# Nanobody variants against a Streptomycetaceae carrier domain-containing protein

The target was a carrier domain-containing protein from Streptomycetaceae.

Target sequence: MSSIVIDERISEVLKEIAELPESFEIAAEQDLKADLNIDSLKLIDIVVQVEAVLDIELGDEFSRDLVTVGDLQRQVSEHVGA

Starting nanobody, numbered sequentially along the chain: DVQLVESGGGLVQPGGSLRLSCAASGFIFSIRAMSWFRQAPGKEREFIGAIILGRNRAYYAVSEKGRFTISRDNSKNTLYLQMNSLRPEDTAVYYCAAKKGLFLLYNPDGQDYWGQGTLVTVSS

Folding the sequences together gives this model.
């Protein structure tokens, strides 16, 4: 059972960049590319906006291994926790 | 208004290096990001990477594979693109762009200002 809590601010960024309705339910198991239609270029926008909203700096290697929404949340949590 | 002027393009052999410059002038206080794009013959403008002003942090299209480095000289309002290990496929007109917001960094249609471009030809 995957129950990673997705930060609401991250969910809002994802929906805006993916052009999804506000009522769309973001879930950790969703594939960024296949389920949300977020390609590598849109992912750049997501990283920039997440860094701005959370006032953090993610590493250059951050986006290379992201597959799911949960992957994104996990990596963000690790940077905030540091 | 804002003006962007690219320079440093030219002919270079495969495997070579080239550094492009983009000088920004005018009302630059409104600019939140500066970017490099390129356009090969017969293709759409392609995002290379961008830097967020104030953070001095660069973001790159995945396809660049670490051969290109973007930097900025804050004192001169100049953006740089260092290109290493150049290949014939890198032949293109290279454009500097700037935008007032942070969304759609990669999208040519989202840019508020463009330079005239500088031609880079990679050929033996």
């Amino acid at each position: 059972m995957s129950s990673i809590v997705i930060d609401e601010r991250i969910s809002e960024v994802l929906k805006e960049i993916a052009e999804l309705p506000e009522s769309f339910e973001i879930a950790a198991e969703q594939d960024l590319k296949a389920d949300l239609n977020i390609d590598s270029l849109k992912l750049i926008d997501i990283v920039v906006q997440v860094e701005a909203v959370l006032d953090i700096e993610l590493g250059d290697e951050f986006s290379r291994d992201l597959v799911t929404v949960g992957d994104l949340q996990r990596q963000v949590s690790e940077h905030v926790g540091a | 208004d804002v003006q962007l002027v690219e320079s440093g393009g030219g002919l270079v052999q495969p495997g070579g290096s080239l550094r492009l410059s983009c000088a920004a002038s005018g009302f630059i206080f409104s600019i939140r990001a500066m970017s490099w794009f390129r356009q090969a013959p017969g293709k759409e403008r392609e995002f290379i990477g961008a830097i967020i002003l104030g953070r001095n942090r660069a973001y790159y299209a995945v396809s660049e594979k670490g051969r290109f480095t973007i930097s900025r000289d804050n004192s001169k309002n100049t953006l740089y693109l260092q290109m290493n290990s150049l290949r014939p496929e890198d032949t293109a007109v290279y454009y500097c762009a700037a935008k007032k917001g942070l969304f759609l960094l990669y999208n040519p249609d989202g840019q508020d200002y463009w330079g005239q471009g500088t031609l880079v030809t990679v050929s033996s």

All structures and outcomes described here were predicted by a model, and none was measured in an experiment.

## 1. K100E

K100E ranked about level with the starting design, which remained the running best. Neither the original lysine nor the glutamate at this CDR3 position kept a consistent contact with the target, which probably explains why reversing the charge mattered so little.

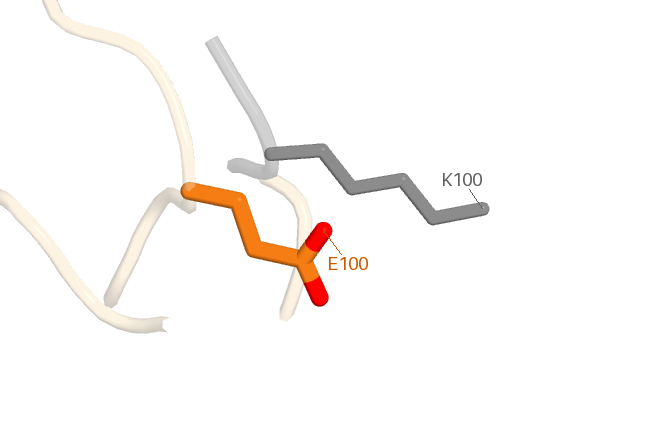
K100E, with the old side chain in gray and the new one in orange; target residues, blue in the close-ups, are too distant to appear here. These views use one predicted model apiece and draw its polar contacts as dashes; the text counts only contacts that most of the models share.

## 2. Y59D

With Y59D, predicted affinity decreased relative to the running best. Tyr59, in the binder's CDR2, had rested against target Val48 and Glu51 and formed a hydrogen bond with that glutamate. The variant could not be placed reliably on the target. Aspartate is much shorter than tyrosine and normally cannot donate a hydrogen bond, so it likely replaced neither interaction.

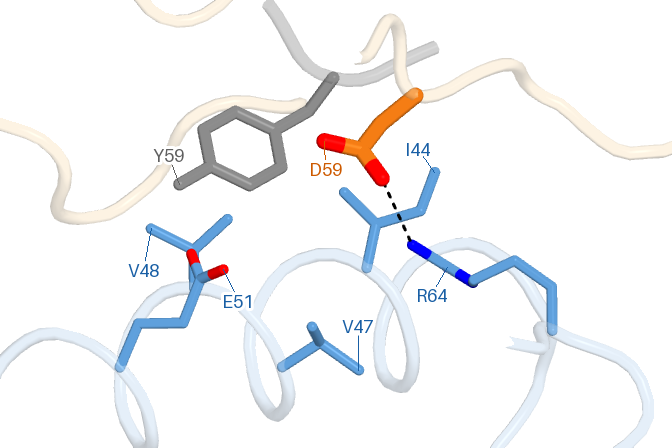
Y59D beside target Ile44, Val47, Val48, Glu51 and Arg64.

## 3. Y59M

Y59M ranked lower than the running best, and its binding mode was uncertain. Methionine could in principle cover target Val48, but it has no flat ring and no hydroxyl for target Glu51. Hydrophobic character alone appeared insufficient here.

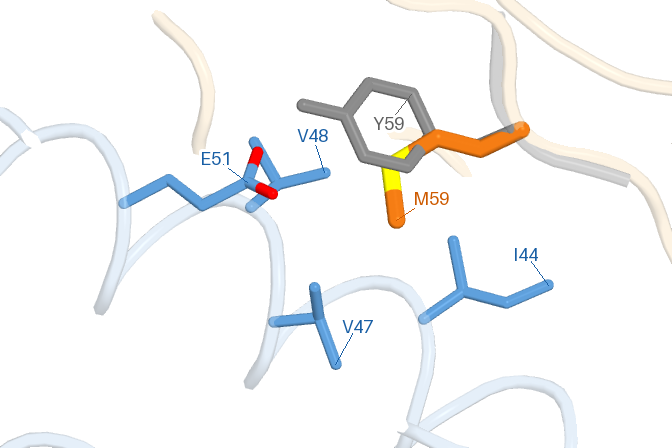
Y59M with target Ile44, Val47, Val48 and Glu51.

## 4. Y59E/L102I

The pair Y59E/L102I decreased predicted affinity and was not kept. In the running best, binder Tyr59 engaged target Val48 and Glu51, while the backbone of CDR3 Leu102 hydrogen-bonded to target Gln49. No dependable complex emerged for the variant. Losing the tyrosine was a plausible cause, given the earlier substitutions there, but this variant did not separate the two effects.

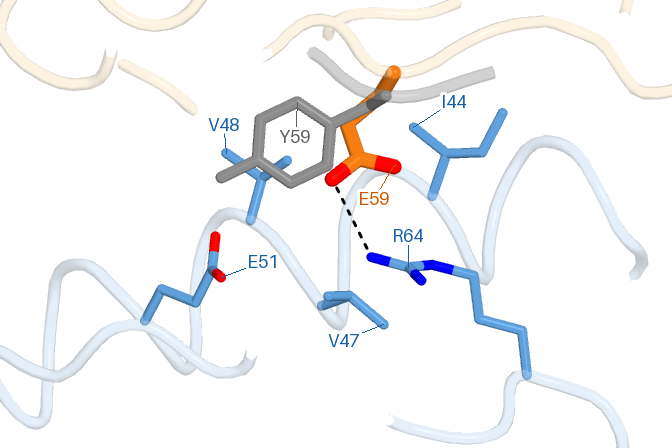
Y59E near target Ile44, Val48, Glu51 and Arg64.

## 5. F103Y/Y106R

F103Y/Y106R ranked below the running best. In the binder's CDR3, Phe103 had lain against target Glu16, Ile17 and Gln49, and Tyr106 against target Leu41, Lys42 and Asp45. The new arrangement was too uncertain to interpret. Both substitutions added polarity near hydrophobic target side chains, and either could have been responsible.

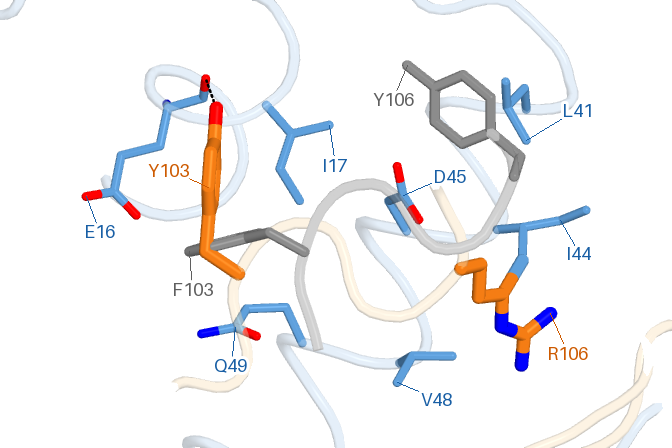
F103Y/Y106R with target residues including Glu16, Ile17, Leu41, Asp45 and Gln49.

## 6. Y59A/Y106W

Predicted affinity decreased for Y59A/Y106W, leaving the running best unchanged. Alanine removed the binder ring and hydroxyl that had met target Val48 and Glu51, while tryptophan enlarged the side chain next to target Leu41, Lys42 and Asp45. Without a trustworthy structure or either single substitution, the loss could not be apportioned.

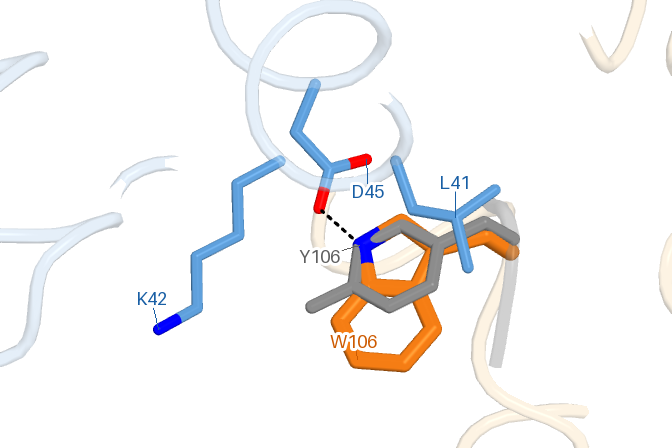
Y106W next to target Leu41, Lys42 and Asp45.

## 7. R55Y

The R55Y variant ranked lower than the running best. Arg55, in the binder's CDR2, had formed hydrogen bonds to the target backbone at Glu51 and Ile56. The prediction did not settle on a binding mode for the variant. A rigid, neutral tyrosine may have been unable to reach backbone carbonyls as arginine's flexible chain and guanidinium group can.

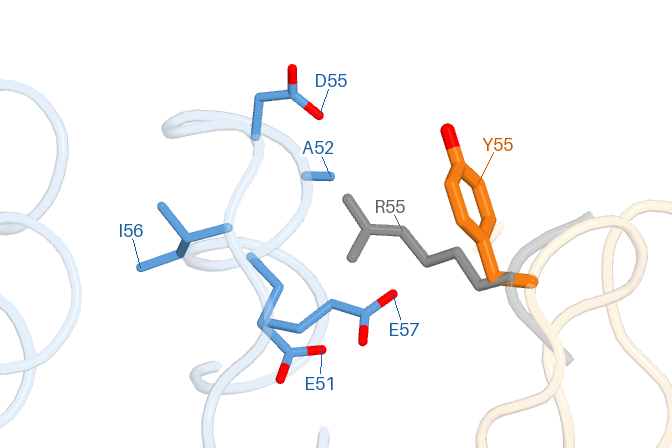
R55Y, superimposed on the earlier design's pose, with target Glu51, Ala52, Asp55, Ile56 and Glu57.

## 8. R55I

R55I decreased predicted affinity and was set aside. Its contacts could not be assigned with confidence, but an isoleucine side chain cannot reproduce the hydrogen bonds of binder Arg55. Losing a positive charge beside an acidic stretch of the target may also have contributed.

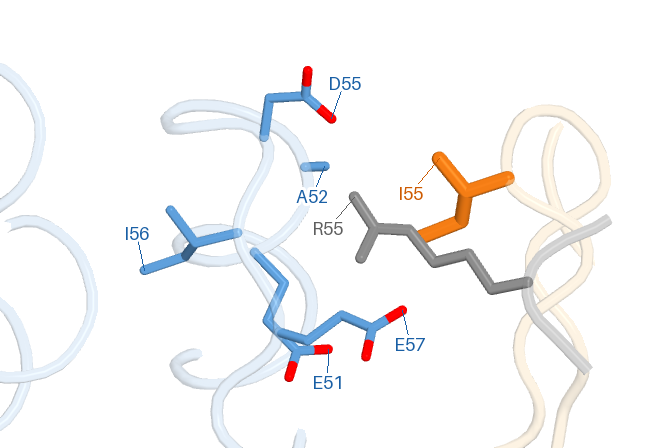
R55I facing target Glu51, Ala52, Asp55, Ile56 and Glu57.

## 9. R57M

R57M left predicted affinity essentially unchanged and was not carried forward. Binder Arg57, in CDR2, had formed salt bridges with target Glu51 and Asp60 and a hydrogen bond to the backbone of target Leu58. Methionine only grazed target Glu57 and Gly59. The contacts did not explain why giving up those polar interactions cost so little.

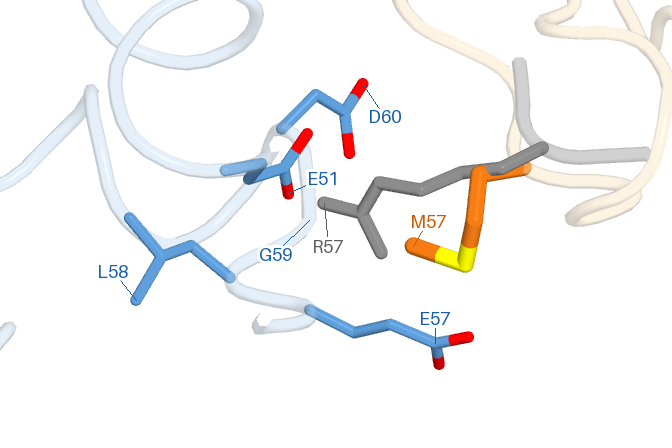
R57M alongside target Glu51, Glu57, Leu58, Gly59 and Asp60.

## 10. F103L

F103L ranked higher than the starting design and became the running best. The binder's new leucine stayed in contact with target Ile17 and Gln49 but no longer reached Glu16. Elsewhere, binder Arg57 gained a hydrogen bond to the backbone of target Gly59. The smaller side chain may have let the nanobody settle differently while preserving the hydrophobic contact with Ile17.

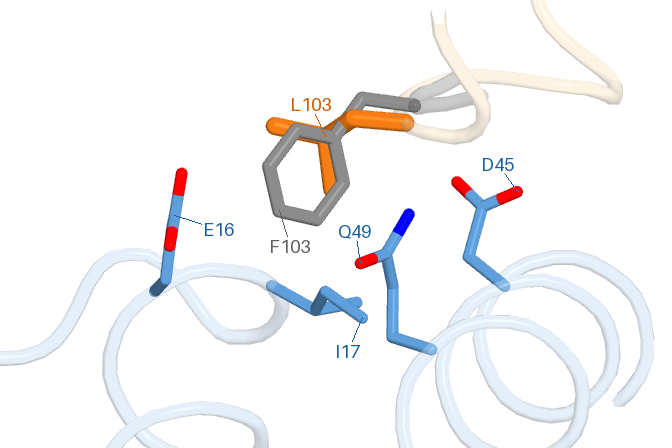
F103L among target Glu16, Ile17, Asp45 and Gln49.

## 11. R55N

Adding R55N to the F103L design decreased predicted affinity. In the running best, binder Arg55 leaned on target Glu51 and hydrogen-bonded to the backbone of target Ile56. The variant had no well-defined placement. Asparagine can donate hydrogen bonds but is short and neutral, so this result, with those for tyrosine and isoleucine, suggested that arginine's reach, charge or both mattered.

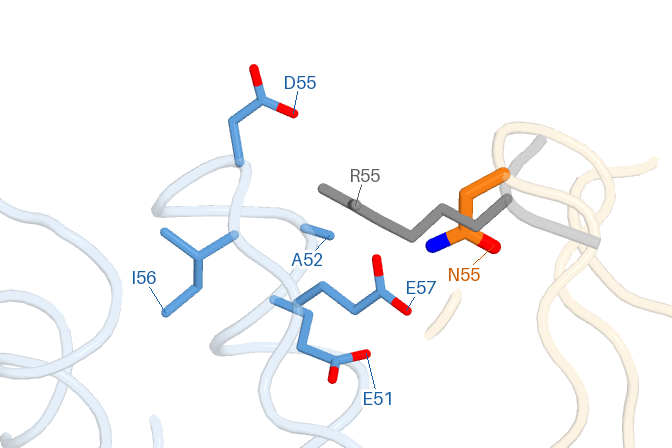
R55N with target Glu51, Ala52, Asp55, Ile56 and Glu57.

## 12. L105K

L105K ranked far lower than the running best. Leu105, in the binder's CDR3, had set its side chain against target Val48 while its backbone hydrogen-bonded to target Asp45. No reliable complex was obtained with lysine. A charged group would be costly to bury against valine, and any shift in the loop might also have broken the backbone bond.

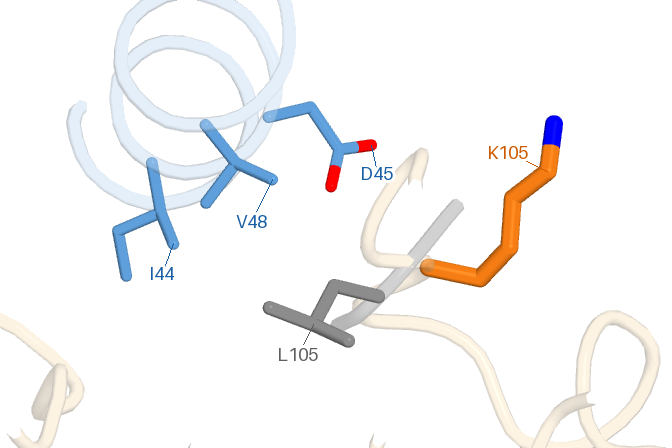
L105K, overlaid on the earlier design's pose, with target Ile44, Asp45 and Val48.

## 13. Y59E/L103W

Y59E/L103W brought a large decrease in predicted affinity and was dropped. In the running best, binder Tyr59 covered target Ile44 and Val48 and hydrogen-bonded to Glu51, while binder Leu103 touched target Ile17 and Gln49. The variant's binding geometry was unresolved. Loss of the tyrosine again offered an explanation, though the bulk of tryptophan could have added to it.

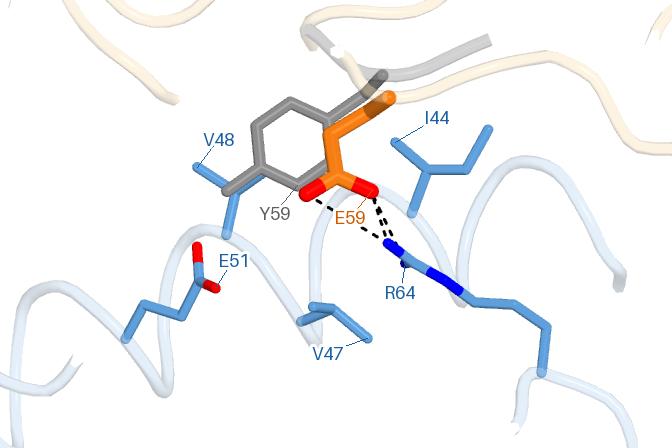
Y59E with target Ile44, Val47, Val48, Glu51 and Arg64.

## 14. L105F

For L105F, predicted affinity decreased sharply from the running best. The variant could not be positioned with any certainty. Phenylalanine kept the position hydrophobic, so charge could not account for both this result and that of lysine. Leucine's size and shape probably suited the space beside target Val48, where the binder backbone also had to approach target Asp45.

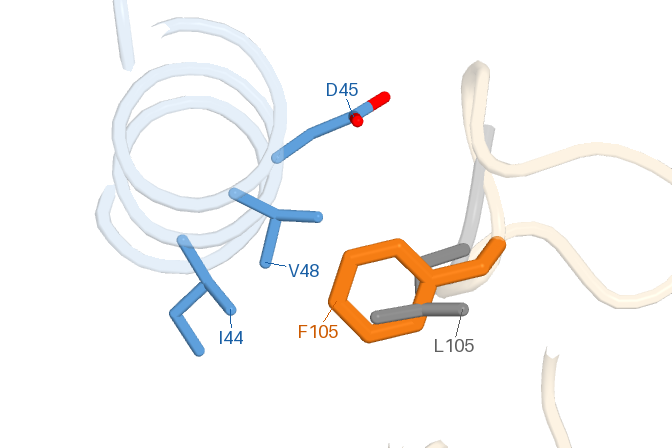
L105F beside target Ile44, Asp45 and Val48.

## 15. L102I

L102I ranked about the same as the running best and was not adopted. Binder Leu102 contacted target Val48 in that design, and isoleucine did likewise, although binder Leu103 lost contact with target Ile17. This tolerance suggested that Y59E had driven the decrease in variant 4, albeit on a different background.

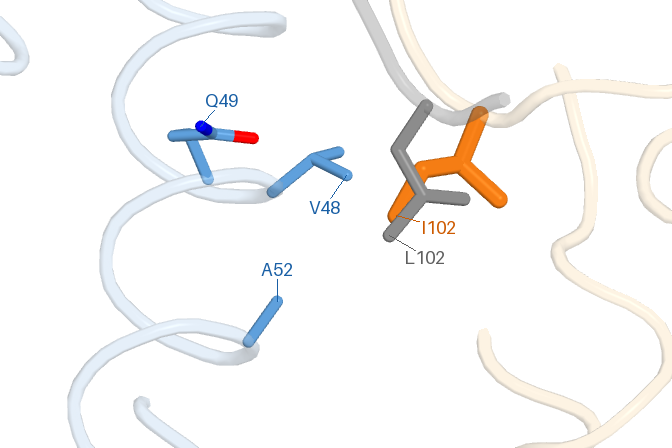
L102I near target Val48, Gln49 and Ala52.

## 16. Y106T

Y106T ranked far higher, making F103L/Y106T the running best. The binder's tyrosine had lain across target Leu41, Lys42 and Asp45 without hydrogen bonding. Threonine nestled against Leu41, Ile44 and Asp45, hydrogen-bonded to the Leu41 backbone, and bonded to Asp45 through both its side chain and its backbone.

Nearby, binder framework residue Phe47 switched from target Ile44 to Leu41, and binder Leu104 lost its backbone hydrogen bond to target Asp45. Threonine carries a hydroxyl and a methyl group close to the main chain, which probably allowed a closer polar and hydrophobic fit to this helix.

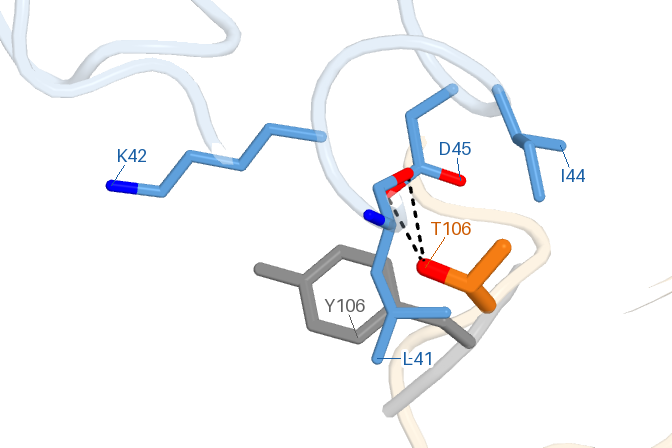
Y106T against target Leu41, Lys42, Ile44 and Asp45.

## 17. L103F/L104K

Predicted affinity increased with L103F/L104K, and the variant became the running best. Binder Leu103 had been touching target Glu16 and Gln49, whereas the restored phenylalanine met Glu16 and Ile17. Binder Leu104 had only brushed target Ile17 and Asp45, but lysine lay along Ile17 and formed a salt bridge with target Glu19.

Lysine's hydrocarbon stem and charged tip plausibly suited a hydrophobic residue with an acid nearby. However, neither substitution was tried alone on this background, so the gain belonged to the pair.

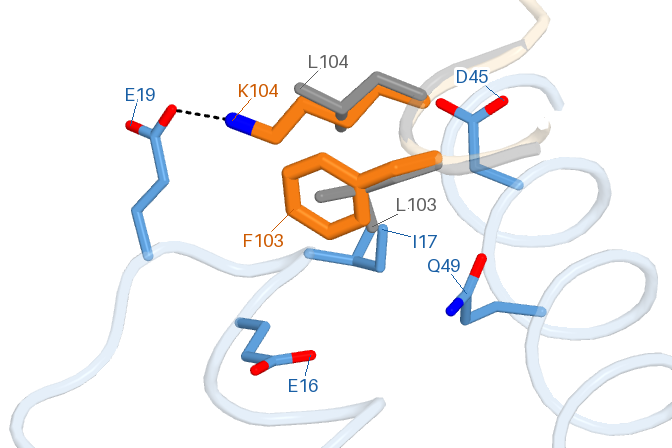
L103F/L104K with target Glu16, Ile17, Glu19, Asp45 and Gln49.

## The final design and what the predictions favored

The best design overall was variant 17. Because position 103 had returned to phenylalanine, it differed from the starting nanobody only by L104K/Y106T. It ranked far higher than the start, and its interface was predicted with moderate confidence.

Final sequence: DVQLVESGGGLVQPGGSLRLSCAASGFIFSIRAMSWFRQAPGKEREFIGAIILGRNRAYYAVSEKGRFTISRDNSKNTLYLQMNSLRPEDTAVYYCAAKKGLFKLTNPDGQDYWGQGTLVTVSS

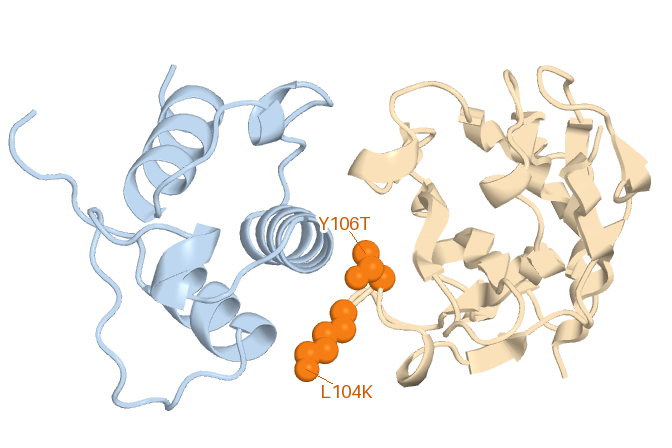
The whole final complex, with the target in pale blue, the binder in pale orange and the side chains that differ from the start as orange spheres.

The predictions favored a binder that covered the hydrophobic helix face formed by target Leu41, Ile44 and Val48 while supplying polar partners for the acidic Asp45 and Glu51. In CDR3, this meant a small hydrogen-bonding threonine at 106 and a leucine at 105. Binder position 102 accepted leucine or isoleucine. At 103, leucine ranked above phenylalanine in the starting background, but the best design paired Phe103 with Lys104, which reached target Glu19.

In CDR2, the predictions favored Tyr59, with its ring against the helix and its hydroxyl available to target Glu51, and the long, positively charged Arg55. Binder Arg57 appeared less essential despite its salt bridges, since methionine ranked about the same.

The clearest substitutions to avoid were lysine or phenylalanine at binder position 105, along with replacements of Tyr59 or Arg55, which ranked lower in every variant that carried one. Tyrosine or tryptophan at 103 and arginine or tryptophan at 106 appeared only in lower-ranked pairs, so their individual effects remained uncertain.